# Mutating a nanobody against the chaperone LcrH/SycD

The target is LcrH/SycD, a bacterial type III secretion chaperone: MNTTQSSLDDQEIQAIVKAMQNGASISDVANMSEEVLEGLYSLGYNLYTSGNFSDAEIIFQSLCLYKHSEVRFWMGLAGCRQANGNLQGAVDAYSMAGVASGLSDPSPFLYAANCYIKMGDKENAVGALKGLLTMGEESNAAHAQCRDKAKELLKMLESKA

The starting binder is a nanobody: QVQLQESGGGLVQAGGSLRLSCAASGNIRNIKSMGWYRQAPGKEREFVASIAPFAITDYADSVKGRFTISRDNAKNTVYLQMNSLKPEDTAVYYCAVERYLSAGSSGTYQYWGQGTQVTVSS

Here is the predicted structure of the unmutated complex.
């Protein structure tokens, strides 16, 4: 572990990725540091933004196994699955992001509802939207905006236009 | 622990443009979203625009098509490009940052800048 804030070697990151792709257990890589996790997160993010959703998914899935309490890792996995058209898998990962937040952050459930709408699953979309209206802090502006968008979607879903 | 530095406000004539900047510093790991809110005298603060990871953007209806939010991830800086400005856009504009909320965590998850005045004259 380097305490002088040195970045991970690209070859070191690629070796970890290849081990994950070949089925090696991440538990064989003892004592992953916060620096390693940040490097892997950045790699997954860059793979996603370059359109390589399959490799990005592998990275985020491994991150979730290492630290299942990290909301952003589950959000990344969900985003990759959604981009690959695996909408149910995306919903499962968004739900895990919500759990990782202690069911306090409403935003993962808004993203899950959007997936349910795309799947044509109105019942589960409405359930997710109604559930998130009870989440978050009243004074948190991002939470309030999320709840406001949920109210708009509920109106549209319940409309007979 | 997160410090926000806003810049770019000022006086401009109707139809003009301004670009606001907000740089985040300090403990900037785990930032979920960055955004802009505004408050005119005697009015409640209102949402303007936000940008989340993977470039997901959202805008208030009143600014959609005229304002563009963007983010430089390397600098943890968010920008608000304001075009076709109208007198009703006159307000103090606040940058806000939201961090991911984790179970069992304590501390502040939402941070605000000091605000920058935007004045649009006719």
């Amino acid at each position: 572990m380097n305490t002088t804030q040195s970045s991970l070697d690209d070859q070191e990151i690629q070796a970890i990725v290849k081990a994950m792709q070949n089925g090696a257990s991440i538990s064989d890589v003892a004592n992953m540091s916060e620096e390693v996790l940040e490097g892997l997160y950045s790699l997954g993010y860059n793979l996603y933004t370059s359109g390589n959703f399959s490799d990005a998914e592998i990275i985020f899935q491994s991150l979730c196994l290492y630290k299942h309490s990290e909301v952003r890792f589950w959000m990344g996995l969900a985003g990759c699955r959604q981009a690959n058209g695996n909408l149910q898998g995306a919903v499962d990962a968004y739900s895990m992001a919500g759990v990782a937040s202690g069911l306090s952050d409403p935003s993962p459930f808004l993203y899950a509802a959007n997936c349910y709408i795309k799947m044509g699953d109105k019942e589960n979309a409405v359930g997710a939207l109604k559930g998130l209206l009870t989440m978050g802090e009243e004074s948190n502006a991002a939470h309030a905006q999320c709840r406001d968008k949920a109210k708009e979607l509920l109106k549209m879903l319940e409309s007979k236009a | 622990q997160v410090q926000l530095q806003e810049s770019g406000g000022g006086l401009v004539q109707a139809g003009g443009s301004l670009r606001l900047s907000c740089a985040a510093s300090g403990n900037i790991r785990n930032i979920k979203s960055m955004g802009w809110y505004r408050q005119a005298p005697g009015k409640e603060r209102e949402f303007v625009a936000s940008i989340a990871p993977f470039a997901i953007t959202d805008y208030a209806d009143s600014v959609k098509g005229r304002f563009t939010i963007s983010r430089d991830n390397a600098k943890n800086t968010v920008y608000l490009q304001m075009n076709s400005l109208k007198p009703e856009d006159t307000a103090v504009y606040y940058c806000a940052v939201e961090r991911y909320l984790s179970a069992g965590s304590s501390g502040t998850y939402q941070y605000w800048g000091q605000g920058t005045q935007v004045t649009v004259s006719s």

The site is mostly helical. The binder's CDR2 meets a largely aromatic patch around target Tyr45, Tyr48 and Phe60. CDR3 and the framework reach target Asn140 to Gln145, and CDR1 approaches target Glu38 and Asp105. Numbering is sequential along each chain, without an antibody scheme.

All structures and binding effects here are computed, not measured. Mutations are in the binder, and each mutant is compared with the parent, the best design so far.

## 1. A55V/Q110L

Is A55V/Q110L likely to gain or lose affinity?

Prediction: Likely to gain; it becomes the parent. In CDR3, Gln110 hydrogen-bonds to target Asn140 and the Ala141 backbone, whereas Leu110 packs against target Ala141 and Ala142, whose methyl groups plausibly suit a nonpolar partner. CDR2 position 55 goes from grazing target Tyr45 to grazing Tyr48. The pose also shifts, so neither mutation can claim the gain alone.

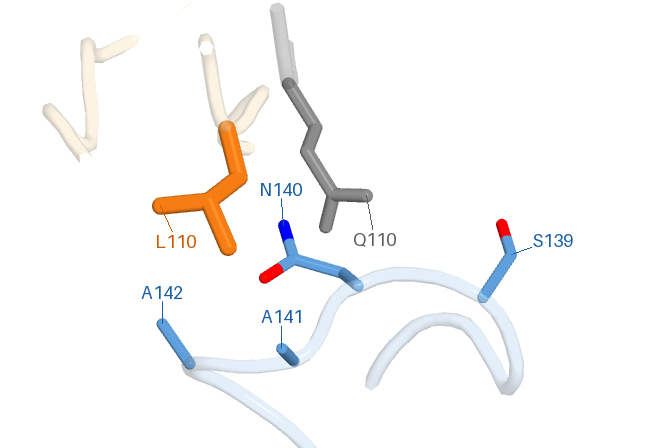
Q110L beside target Asn140, Ala141 and Ala142, with the old side chain gray, the new one orange and target residues blue. Throughout, dashed lines are the polar contacts of just the one model drawn; the description keeps to bonds found in a majority of the models.

## 2. S106H/Y109E

Is S106H/Y109E affinity-enhancing, affinity-reducing or affinity-neutral?

Prediction: Affinity-enhancing; both CDR3 mutations are kept. Ser106 hydrogen-bonds to target Ser101 and Ser104, while His106 rests against target Ser101 and Gly102. Position 109 only brushes target Asn140, before and after. These contacts offer no clear explanation.

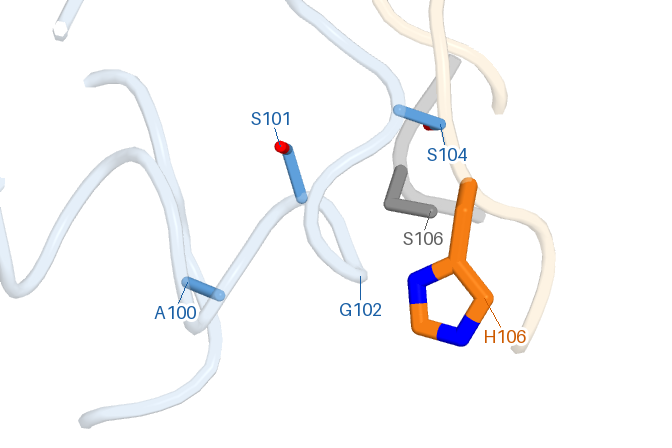
S106H beside target Ser101, Gly102 and Ser104.

## 3. P53M/F54S

Does P53M/F54S enhance binding?

Prediction: No, it reduces binding. In CDR2, Phe54 packs among target Tyr45, Tyr48, Phe60, Met75 and Gly76, but Ser54 hardly reaches the surface. The pose shifts, and Met53 lies against target Met75 and Tyr111, where Pro53 lay against Tyr45. Removing the ring from a hydrophobic pocket is the likely cost, though it is not isolated.

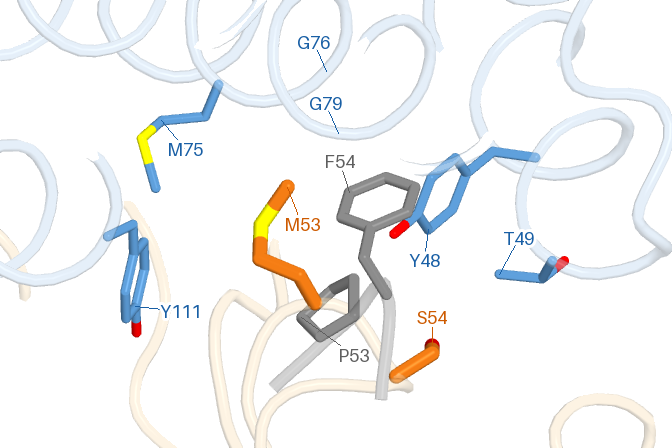
P53M/F54S near target Tyr48, Met75 and Tyr111, with the old binder laid onto the new pose.

## 4. H106A

Is H106A likely to gain or lose affinity?

Prediction: Likely neither, so the parent stays. Ala106 gives up the histidine's packing on target Ser101 and Gly102, which apparently contributes little.

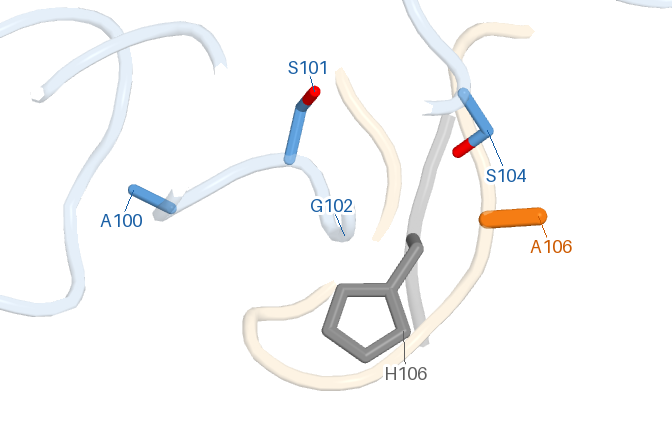
H106A beside target Ser101 and Gly102.

## 5. A103S

How should the effect of A103S on affinity be categorised?

Prediction: Affinity-neutral; it is not kept. Neither residue at this CDR3 position makes steady contact with the target, so the added hydroxyl has no evident partner there.

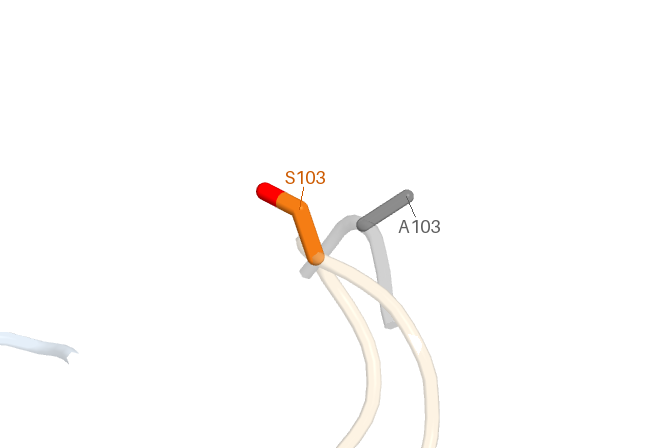
A103S, with no target residue close enough to draw.

## 6. T57P

Does T57P enhance binding?

Prediction: Yes, and it becomes the parent. Neither Thr57 nor Pro57 steadily touches the target, but binder Val55 replaces Ile56 against target Tyr111. Proline restricts the backbone and may favor a useful CDR2 shape, although the contacts cannot establish this.

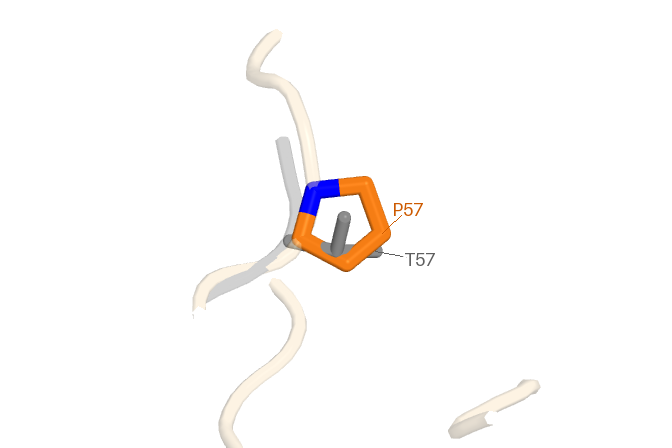
T57P, with no target residue close enough to draw.

## 7. R29L/E109W

Is R29L/E109W likely to gain or lose affinity?

Prediction: Likely neither; the parent stays. In CDR1, Arg29 packs on target Glu38, and Leu29 extends that contact to Tyr41, Ser42 and Tyr45. Trp109 finds no steady partner, and binder Thr108 loses its hydrogen bonding to target Asn140. Gains and losses may cancel.

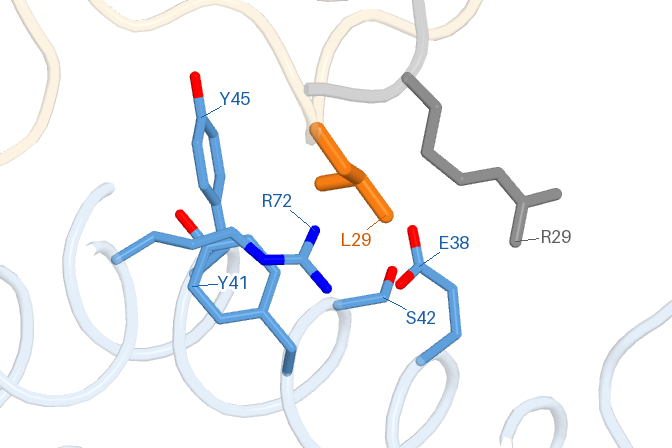
R29L near target Glu38, Tyr41 and Tyr45, with the old binder laid onto the new pose.

## 8. K32Y/L110I

Is K32Y/L110I affinity-enhancing, affinity-reducing or affinity-neutral?

Prediction: Affinity-reducing. Lys32 in CDR1 forms a salt bridge with target Asp105 and a hydrogen bond with Ser107. Uncharged Tyr32 loses both and leans on target Met75. Ile110 keeps leucine's contact with target Ala141 and adds Asn140, making the lost charge pair the likelier cause.

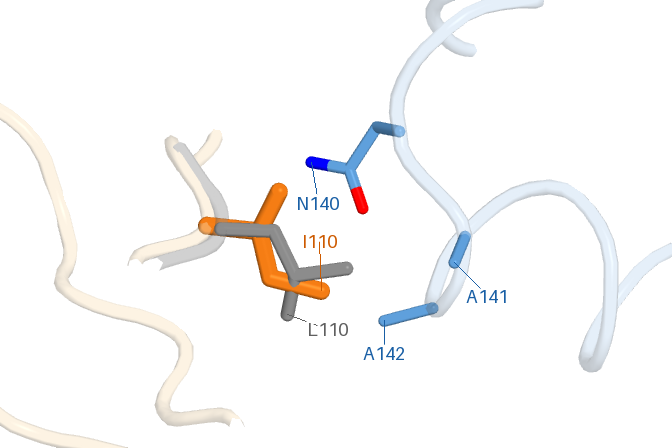
L110I beside target Asn140, Ala141 and Ala142.

## 9. D58E

Does D58E enhance binding?

Prediction: No, binding is about the same, and the parent stays. The longer acid preserves CDR2's salt bridge to target Lys149, and its extra packing there brings no evident benefit.

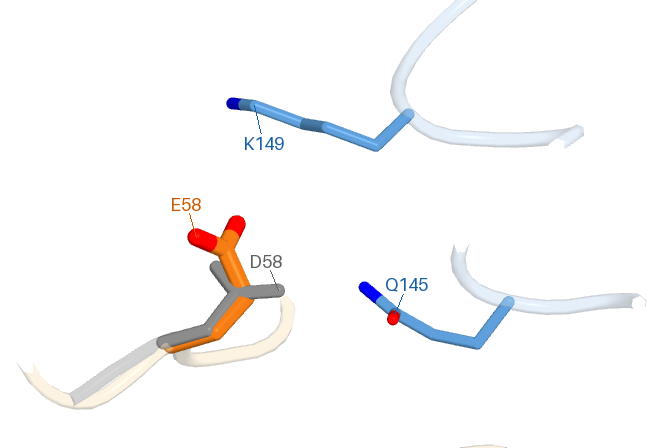
D58E beside target Gln145 and Lys149.

## 10. K32P

Is K32P likely to gain or lose affinity?

Prediction: Likely to lose. Pro32 abandons target Asp105 and Ser107, and binder Asn30 loses its hydrogen bond to target Arg72. A new salt bridge from binder Arg29 to target Glu70 apparently cannot compensate. As with K32Y, the lysine's absence is a plausible cause, though proline may also distort CDR1.

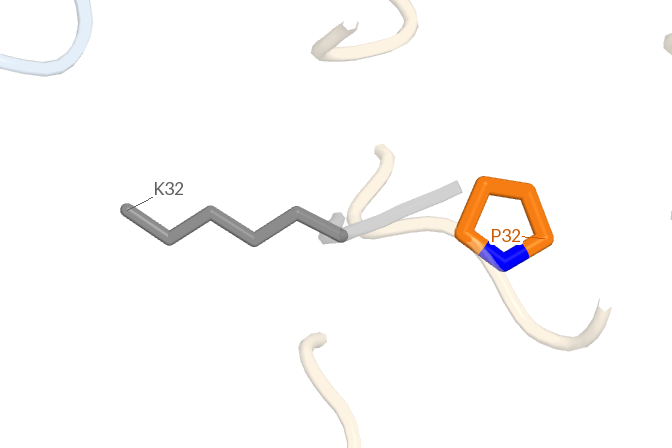
K32P, with the old binder laid onto the new pose and no target residue close enough to draw.

## 11. L110Y

How should the effect of L110Y on affinity be categorised?

Prediction: Affinity-reducing. Tyr110 spreads beyond target Ala141 to Asn140 and Ala142, but binder Glu98 stops packing on that Ala142, and binder Thr108 loses a backbone hydrogen bond to target Asn140. The bulky ring may crowd its CDR3 neighbours.

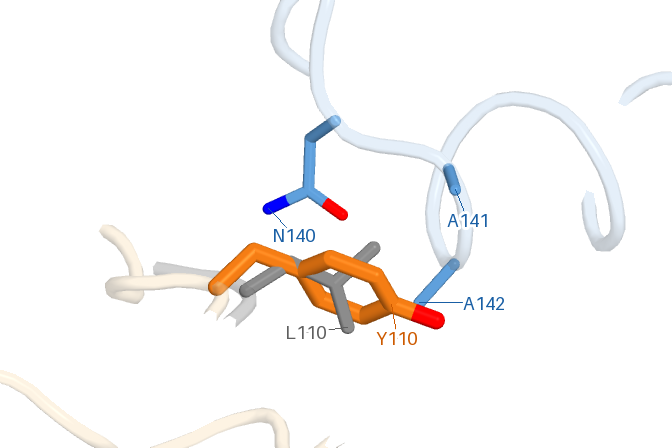
L110Y beside target Asn140, Ala141 and Ala142.

## 12. H106S

Does H106S enhance binding?

Prediction: No, binding is essentially unaltered, and His106 stays. Serine gives up a hydrogen bond to the target's Ala100 backbone and only skims Ser101 and Ser104. Since this reversal costs so little, Y109E may account for the gain in mutant 2, though the parent has changed since then.

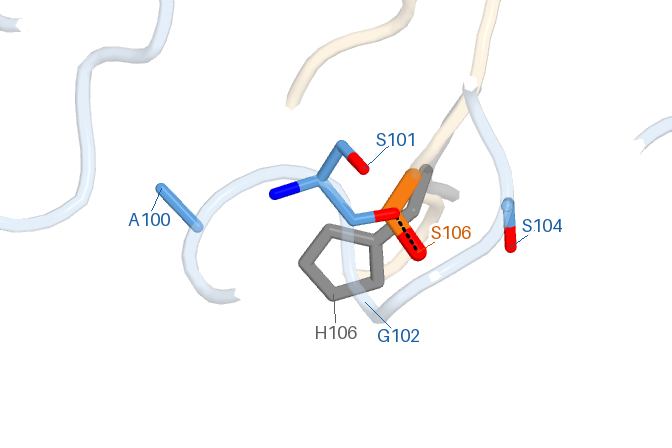
H106S beside target Ala100, Ser101 and Ser104.

## 13. P53H/L110M

Is P53H/L110M likely to gain or lose affinity?

Prediction: Likely neither; the parent stays. His53 retains proline's contact with target Tyr45 and adds a hydrogen bond to Tyr41. Met110 moves from target Ala141 to Asn140 and Ala142. Flexible, nonpolar methionine may substitute for leucine, unless the mutations offset each other.

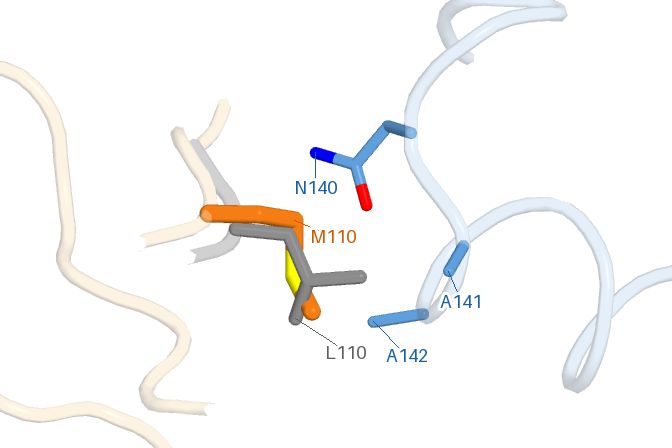
L110M beside target Asn140, Ala141 and Ala142.

## 14. F54V/L110H

Is F54V/L110H affinity-enhancing, affinity-reducing or affinity-neutral?

Prediction: Strongly affinity-reducing. Val54 touches target Tyr48, Gly76 and Gly79 but loses the ring's contacts with Tyr41, Tyr45, Phe60 and Met75. His110 places a polar ring against target Asn140, Ala141 and Ala142. An underfilled pocket and a poor replacement for leucine could both contribute.

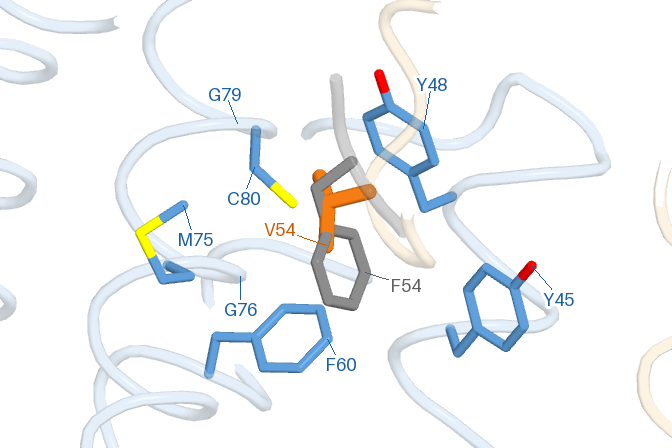
F54V among target Tyr45, Tyr48, Phe60 and Met75.

## 15. L110I

Does L110I alone enhance binding?

Prediction: No, binding is about the same, and Leu110 stays. Isoleucine, similar in size and equally nonpolar, packs on target Asn140 instead of Ala141. This points to K32Y as the source of the loss in mutant 8.

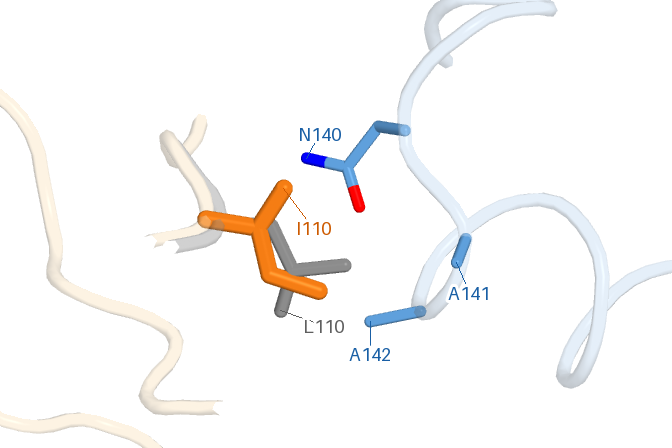
L110I beside target Asn140 and Ala141.

## 16. R29K/L110R

Is R29K/L110R likely to gain or lose affinity?

Prediction: Likely to lose a great deal. Lys29 packs on target Glu38 as arginine does. Arg110 trades packing on target Ala141 for a hydrogen bond to Asn140, and binder Lys32 loses its bond to target Ser107. A long, charged side chain beside the target's alanines is the main suspect, though it is not tested alone.

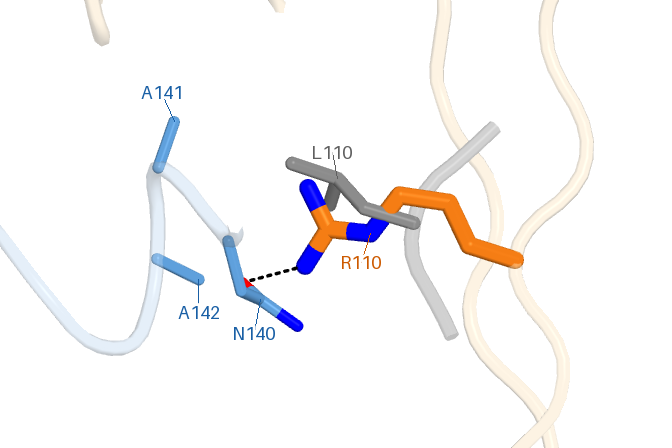
L110R beside target Asn140, Ala141 and Ala142.

## 17. K32P/F54L

How should the effect of K32P/F54L on affinity be categorised?

Prediction: Strongly affinity-reducing. Pro32 again loses target Asp105 and Ser107. Leu54 keeps part of the pocket but loses target Tyr41 and Met75, along with the backbone hydrogen bond to Tyr48. The drop exceeds that of K32P alone, suggesting that leucine cannot replace the aromatic ring.

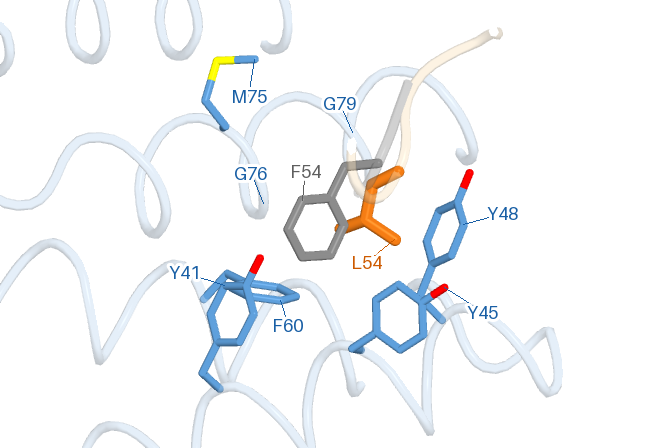
F54L among target Tyr41, Tyr45, Tyr48, Phe60 and Met75.

## 18. D58E/E98T

Does D58E/E98T enhance binding?

Prediction: No, it reduces binding. In CDR3, Thr98 removes a negative charge near target Asp105 but barely reaches target Ala142, where Glu98 packs. Binder Thr108 loses its hydrogen bonds to target Asn140, and Glu58 no longer forms a salt bridge with target Lys149. Since D58E alone is neutral, E98T or the combination is probably responsible.

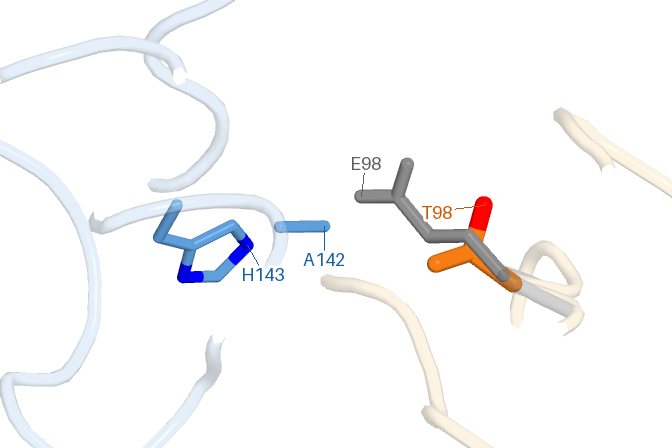
E98T beside target Ala142 and His143.

## What the target wants

The best design is mutant 6, carrying A55V/T57P/S106H/Y109E/Q110L. It has a confidently modelled interface and is predicted to bind far better than the start: QVQLQESGGGLVQAGGSLRLSCAASGNIRNIKSMGWYRQAPGKEREFVASIAPFVIPDYADSVKGRFTISRDNAKNTVYLQMNSLKPEDTAVYYCAVERYLSAGSHGTELYWGQGTQVTVSS

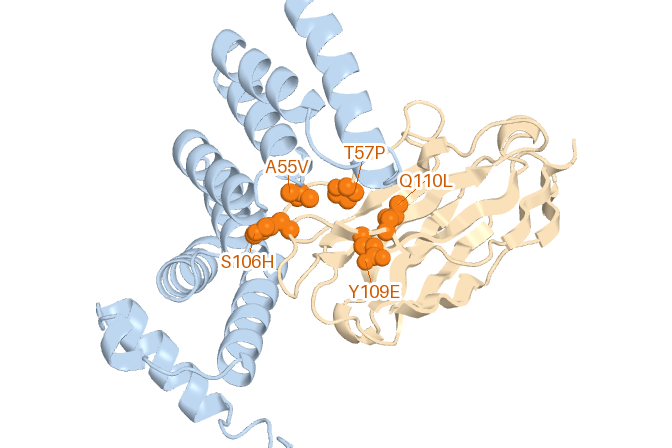
The final complex, with the target pale blue, the binder pale orange and side chains that differ from the start as orange spheres.

The predictions favor phenylalanine at binder position 54, filling the pocket around target Tyr45, Tyr48, Phe60 and Met75, and lysine at 32, paired with target Asp105. At 110 they favor a medium-sized nonpolar side chain, such as leucine or isoleucine, beside target Asn140 to Ala142. They support keeping Pro57, Glu98 and an acid at 58 facing target Lys149. Val55 and Glu109 arrive in favorable pairs but are never tested alone, while positions 103 and 106 tolerate the small residues tried.

The predictions argue against removing the charge at 32 or placing tyrosine at 110. On the evidence of paired mutations, they also disfavor histidine or arginine at 110, threonine at 98 and smaller side chains at 54.